Researcher: The surface this nanobody covers is a patch of helices and loops, part hydrophobic and part acidic, on a GST C-terminal domain-containing protein from Cyanobacteriota.

The target: MSGVYEILAKIKAKPGMYLGRPSVSDLFMFLVGYECSRSELGIENTEEEEDFYGEFQPWLQKNLGIKTVSSWSKMIMLYCHDEKAGFEKFFSLLDEFKQRNQDLIGNEVNNTSEAVSIGLKH

The starting binder: QLQLVESGGGLVQAGGSMRLSCAASGTGVNRLVGWHRQAPGKQRELVAKIDGKDIDYDDSVKGRFTISRDNTKNTVYLQMNSLKVEDTAVYYCAARLPLLFDYQYWGQGTQVTVSS

In silico complex, binder last:
């Protein structure tokens, strides 16, 4: 069944096709439209979609130490020189977000250096 | 269409407690919810919100109000303790899609009156 992670994977693979360019700001607006359309058609979110829509923004704010109400796309752009870098950073952060529950199970195995290299954790 | 119905309001003495409920029905019930209030002659203000696990309160109600959610009933609650006369207002629940900036859907409101 298609869901938000499936469409995100397609966009990651071919951002030109879906967005015209690799851009985190355009990705955000794509997802706004996706979300609005599914809501207007009465399509219920999957558990994965509820997790992403409900938890990614707060997780990112905590992870970056930011209290602003800016969207996650704008928060990511604070740390990226251009839209392409922001696009790539979003997917790196998404991978970290999706793995966050493994750390809650008490797994001591360190994640990749990318999670450590975010560089914004104190 | 998403519908929100508030309940639980009424008259209570200062120092008392009250629990408000916001029941959601219809399509799109998986939205982020905030409680707002509007006192007579004042602007409507957000008092509590719940975005996934992220809960936040206006400073005027911190420590006294608790927002919670029961997903099995599609209901969000506002527990109000240590009520003060200045808490008197019409209380509204409102909902938005997670990626939108502002609330799209509003209930009709429930009156809370705190007497001294």
């Amino acid at each position: 069944m298609s869901g938000v992670y499936e469409i995100l994977a397609k966009i990651k693979a071919k951002p030109g096709m879906y967005l015209g360019r690799p851009s985190v700001s355009d990705l955000f607006m794509f997802l706004v439209g996706y979300e609005c359309s599914r809501s207007e058609l009465g399509i219920e979110n999957t558990e994965e979609e509820e997790d992403f829509y409900g938890e990614f923004q707060p997780w990112l704010q905590k992870n970056l130490g930011i209290k602003t109400v800016s969207s996650w796309s704008k928060m990511i752009m604070l740390y990226c020189h251009d839209e392409k870098a922001g696009f790539e950073k979003f997917f790196s952060l998404l991978d970290e977000f999706k793995q966050r529950n493994q750390d809650l199970i008490g797994n001591e195995v360190n994640n990749t250096s990318e999670a450590v290299s975010i560089g914004l954790k104190h | 269409q998403l519908q929100l119905v508030e309940s639980g309001g009424g008259l209570v003495q200062a120092g008392g407690s009250m629990r408000l409920s916001c029941a959601a029905s219809g399509t799109g019930v998986n939205r982020l919810v905030g409680w707002h209030r509007q006192a007579p002659g004042k602007q409507r203000e957000l008092v509590a919100k719940i975005d996934g696990k992220d809960i936040d309160y206006d400073d005027s109600v911190k420590g006294r109000f608790t927002i919670s959610r029961d997903n099995t009933k599609n209901t969000v609650y506002l527990q109000m303790n240590s009520l003060k006369v200045e808490d008197t207002a019409v209380y509204y629940c409102a909902a938005r899609l997670p990626l939108l900036f502002d609330y799209q859907y509003w209930g009709q409101g429930t009156q809370v009156t705190v007497s001294s």

Modeller: Numbering runs sequentially along each chain, with no antibody scheme. Every structure and outcome here is a computed prediction, and none is a measurement.

Researcher: With the starting binder as the baseline, what does Lys53Arg + Leu99His do?

Modeller: It is predicted to be deleterious. In the baseline, CDR2's Lys53 rests against target Glu55, while CDR3's Leu99 sits among target Phe28, Leu31, Val32, Glu35 and Tyr53. The mutant cannot be placed reliably. Polar histidine may suit that largely hydrophobic pocket poorly, though either mutation could contribute.

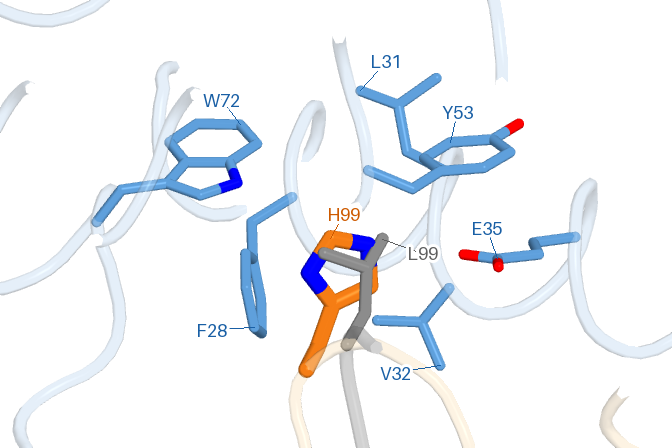
Leu99His beside target Phe28, Val32 and Tyr53, with the old side chain gray, the new one orange and target residues blue. Dashes in these pictures mark polar contacts in a single prediction; some don't hold up in repeat predictions, and the text doesn't count them.

Researcher: And Gly52Arg + Leu97Val + Leu99Tyr?

Modeller: The predicted effect is negative, with no dependable pose. Binder Gly52 has no stable contact, while Leu97 lies against target Glu35, Cys36 and Ser39. Valine may fall short there, or tyrosine may crowd Leu99's pocket.

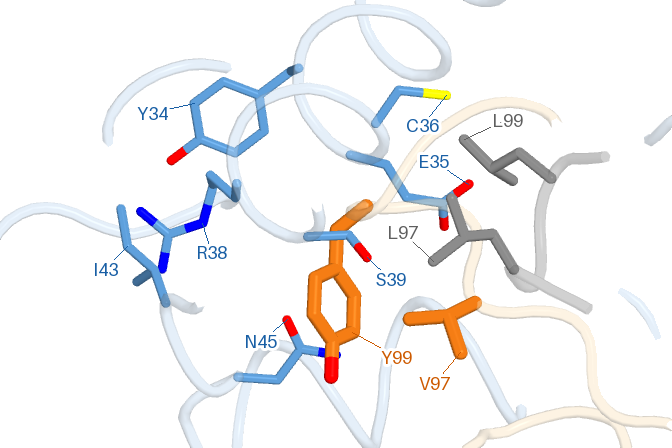
Leu97Val + Leu99Tyr overlaid on the baseline pose, near target Glu35, Cys36 and Ser39.

Researcher: What about Leu97Phe alone?

Modeller: It is predicted to be deleterious. The binder's placement becomes uncertain, perhaps because a rigid ring fits less well than leucine against target Glu35, Cys36 and Ser39.

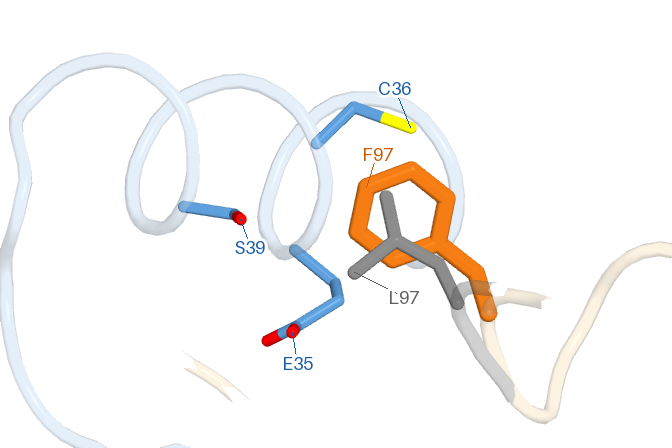
Leu97Phe beside target Glu35, Cys36 and Ser39.

Researcher: How does Phe101Ile fare?

Modeller: It is predicted to be strongly beneficial and becomes the baseline. The CDR3 phenylalanine has no consistent contact, whereas isoleucine meets target loop residues Val69 and Ser70. The binder shifts, gaining hydrogen bonds from Thr27 to target Glu40 and from Val29's backbone to target Ser39. Meanwhile Leu97 leaves target Ser39 and Leu100 leaves target Cys36. The smaller side chain may let the whole binder seat better.

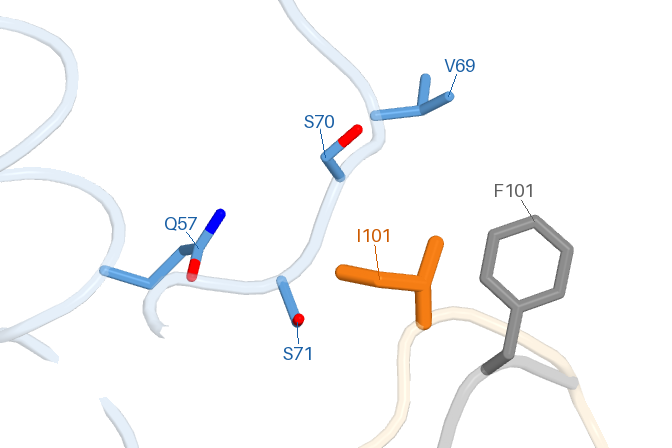
Phe101Ile with target Gln57, Val69, Ser70 and Ser71.

Researcher: What happens with Val29Ile, in CDR1?

Modeller: The predicted effect is negative. Isoleucine keeps the backbone hydrogen bonds to target Ser39 and adds target Ile43 to its neighbours, but binder Arg31 loses its hydrogen bond to Ser39. That loss may outweigh the extra packing.

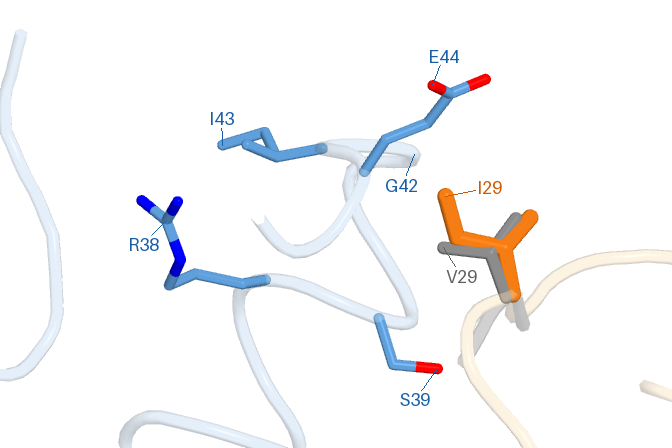
Val29Ile against target Ser39, Gly42, Ile43 and Glu44.

Researcher: And Arg31Pro?

Modeller: It is predicted to be strongly deleterious. Arginine offers a hydrogen bond to target Ser39 and a salt bridge to target Glu40, and the mutant finds no clear pose. Proline can supply neither side-chain interaction and may also distort CDR1.

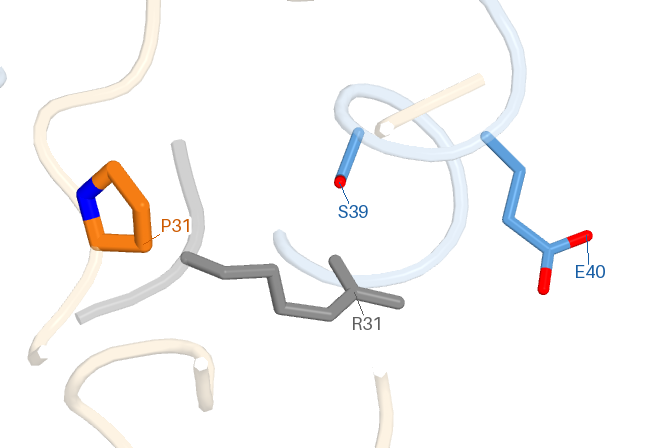
Arg31Pro near target Ser39 and Glu40.

Researcher: What does Pro98Asn do in CDR3?

Modeller: Its predicted effect is strongly negative. Proline nestles against target Glu35 and Tyr53, but with asparagine the complex is uncertain. The ring probably provides both a compact nonpolar surface and a restraint on the loop.

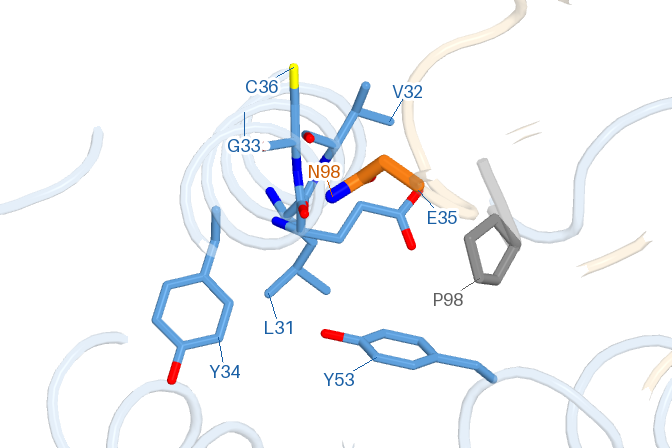
Pro98Asn overlaid on the baseline pose, near target Glu35 and Tyr53.

Researcher: How about Tyr105Leu?

Modeller: This mutant is predicted to be strongly deleterious and has no reliable placement. The tyrosine, at the end of CDR3, only grazes target Glu40, so its contacts don't explain so large an effect.

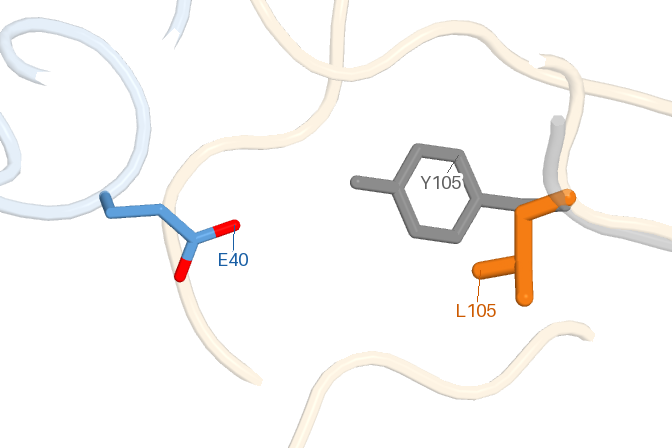
Tyr105Leu overlaid on the baseline pose, near target Glu40.

Researcher: And Leu99His by itself?

Modeller: The predicted effect is strongly negative. Leucine's pocket now includes target Trp72 alongside Phe28, Leu31, Val32 and Tyr53, and histidine yields no trustworthy pose. With the mutation isolated, the pocket's apparent preference for a nonpolar side chain is better supported.

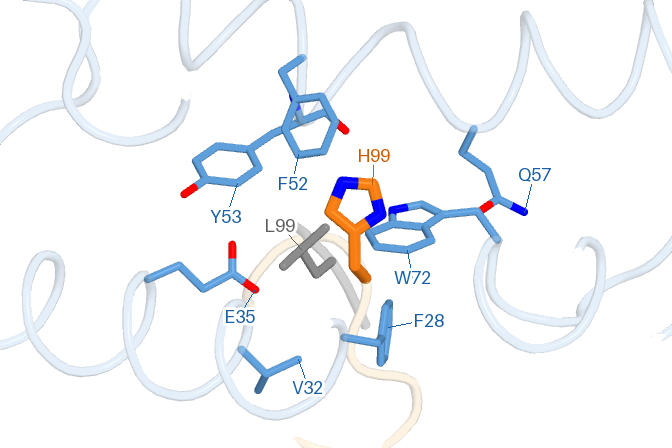
Leu99His overlaid on the baseline pose, among target Phe28, Val32, Tyr53 and Trp72.

Researcher: What comes of Val29Pro + Leu100Thr?

Modeller: The pair is predicted to be strongly deleterious, leaving the pose unresolved. In the baseline, Val29's backbone bonds to target Ser39, and Leu100 covers target Phe28 and Val32. Proline lacks a backbone NH and threonine is smaller and more polar than leucine, so either could be responsible.

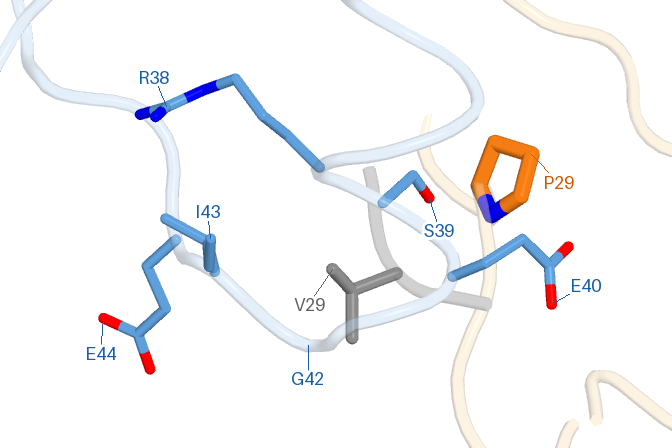
Val29Pro beside target Ser39, Gly42 and Glu44.

Researcher: And Gly28Ile + Val29Ile?

Modeller: The predicted effect is negative. Gly28 brushes target Ser39 and Glu40, whereas Ile28 makes no lasting contact, and Ile29 loses the bond to Ser39's backbone. The hydrogen bonds from binder Thr27 and Arg31 also go, as does Pro98's contact with target Tyr53. CDR1 may need glycine's flexibility to lie close.

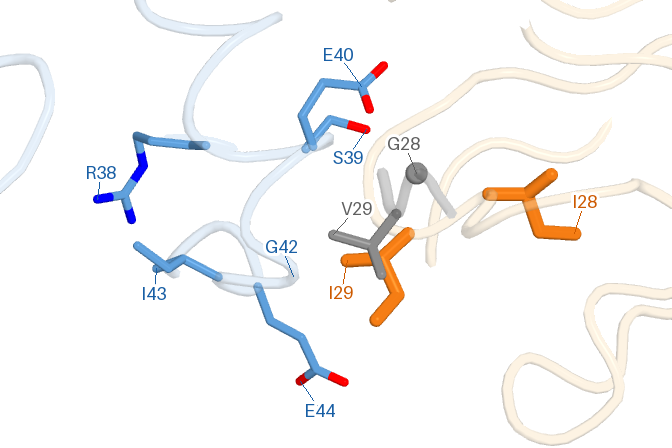
Gly28Ile + Val29Ile near target Ser39, Glu40, Gly42 and Glu44.

Researcher: What about Pro98Tyr?

Modeller: It is predicted to be strongly deleterious. Tyrosine trades proline's contacts with target Glu35 and Tyr53 for Cys36, Ser39 and a hydrogen bond to Glu40. Binder Leu99 loses its packing against target Glu35 and Trp72, and Ile101 leaves target Val69. The new contacts seem to come at the expense of CDR3's overall fit.

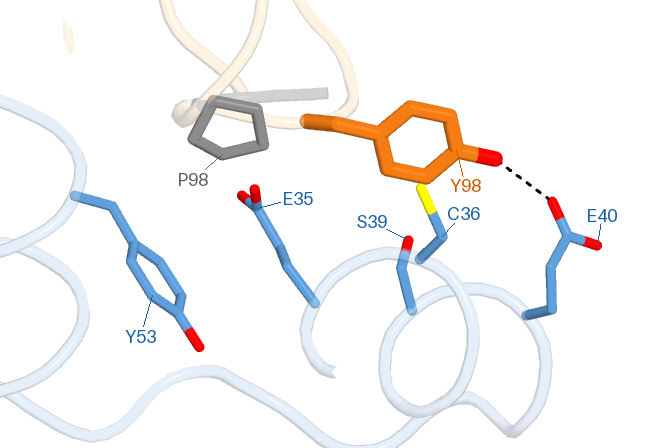
Pro98Tyr with target Glu35, Cys36, Ser39, Glu40 and Tyr53.

Researcher: How does Val29Ile + Arg31Tyr + Leu32Val compare?

Modeller: It is predicted to be beneficial, and all three mutations enter the baseline. Ile29 again reaches target Ile43 and keeps its backbone bonds. Tyr31 only skims target Ser39 and Glu40, giving up arginine's hydrogen bond and salt bridge, and Leu99 loses packing against target Glu35. Binder position 32 has no stable contact before or after. Since Val29Ile alone is unfavorable, its neighbours apparently matter, but the contacts don't explain the gain.

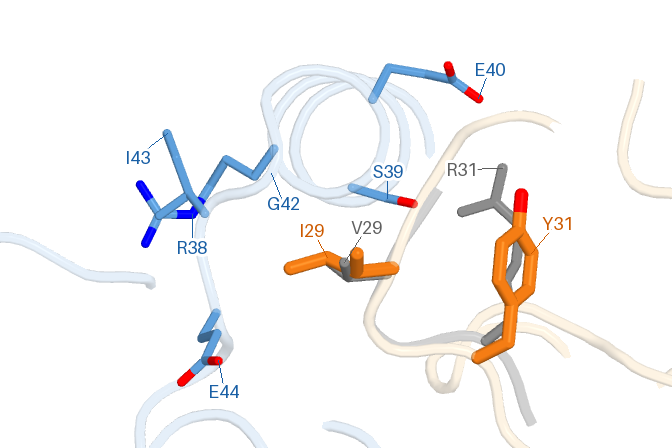
Val29Ile + Arg31Tyr beside target Ser39, Glu40 and Ile43.

Researcher: What does Asn30Leu do?

Modeller: Its predicted effect is strongly negative, with no convincing pose. This CDR1 asparagine hydrogen-bonds to the target backbone at Ile43 and Asn45, and to Asn45's side chain. Leucine is similar in size but lacks the amide, which probably leaves those polar groups unpartnered.

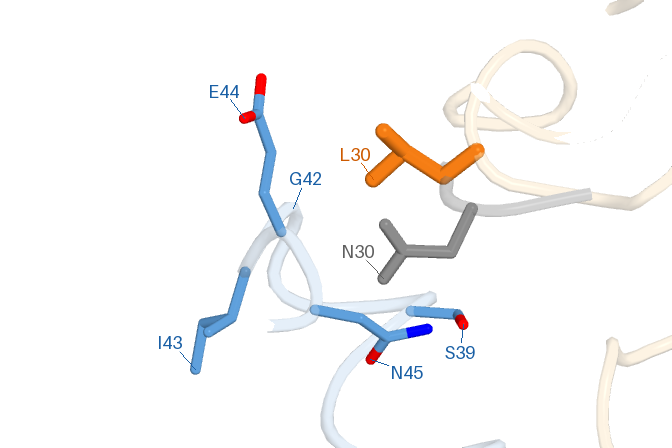
Asn30Leu against target Ile43, Glu44 and Asn45.

Researcher: And Asp54Arg + Gln104Glu?

Modeller: The predicted effect is positive, making this mutant the baseline. CDR2's Asp54 puts a negative charge near target Glu55, whereas arginine lies against that glutamate and forms a salt bridge. Binder position 104 has no persistent contact either way, and Pro98 loses touch with target Glu35. Turning repulsion into attraction is the likely explanation, though no mutant isolates it.

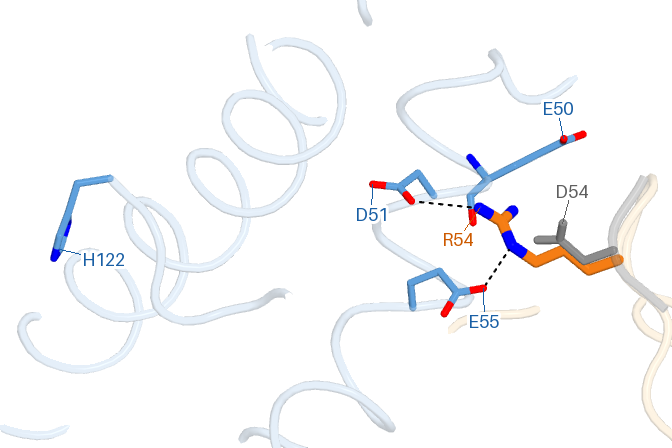
Asp54Arg near target Glu50, Asp51 and Glu55.

Researcher: What about Arg54Glu + Pro98Glu + Leu99Glu?

Modeller: It is predicted to be strongly deleterious, and the binder has no settled position. Glutamates replace the arginine paired with target Glu55, the proline against target Tyr53 and the leucine in the hydrophobic pocket. Repulsion, a looser loop and a buried charge could all contribute.

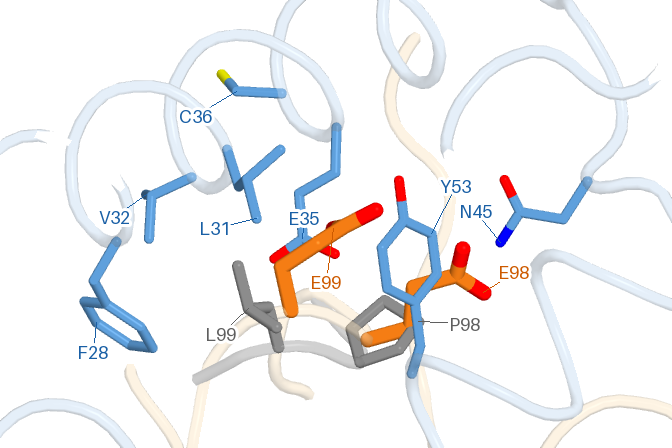
Pro98Glu + Leu99Glu overlaid on the baseline pose, near target Phe28, Val32, Glu35 and Tyr53.

Researcher: Which design ranks highest overall?

Modeller: The one carrying Val29Ile + Arg31Tyr + Leu32Val + Asp54Arg + Phe101Ile + Gln104Glu. It is predicted to be far better than the start, with a confidently modelled interface.

Its sequence: QLQLVESGGGLVQAGGSMRLSCAASGTGINYVVGWHRQAPGKQRELVAKIDGKRIDYDDSVKGRFTISRDNTKNTVYLQMNSLKVEDTAVYYCAARLPLLIDYEYWGQGTQVTVSS

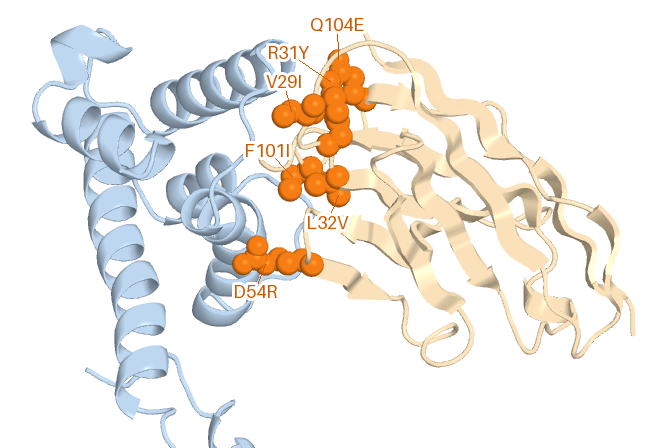
The whole final complex, with the target pale blue, the binder pale orange and side chains that differ from the start as orange spheres.

Researcher: So what does this target want from a binder?

Modeller: The predictions favor compact nonpolar side chains in CDR3. Leu99 fills the pocket of target Phe28, Leu31, Val32, Tyr53 and Trp72, with its backbone bonded to target Glu35. Leu97, Pro98 and Leu100 flank it, and isoleucine is preferred to phenylalanine at 101, where it ends up against target Gln57.

In CDR1 they favor hydrogen bonding: Thr27 to target Glu40, Ile29's backbone to target Ser39, and Asn30 to target Ile43 and Asn45. Isoleucine at 29 comes out ahead only alongside binder Tyr31 and Val32. In CDR2, a positive charge at 54 appears to suit target Glu55.

They disfavor polar or charged residues at binder position 99, phenylalanine at 97, proline at 31 and probably acids at 54. They also favor keeping Asn30, Pro98 and Tyr105, even though that tyrosine hardly meets the target.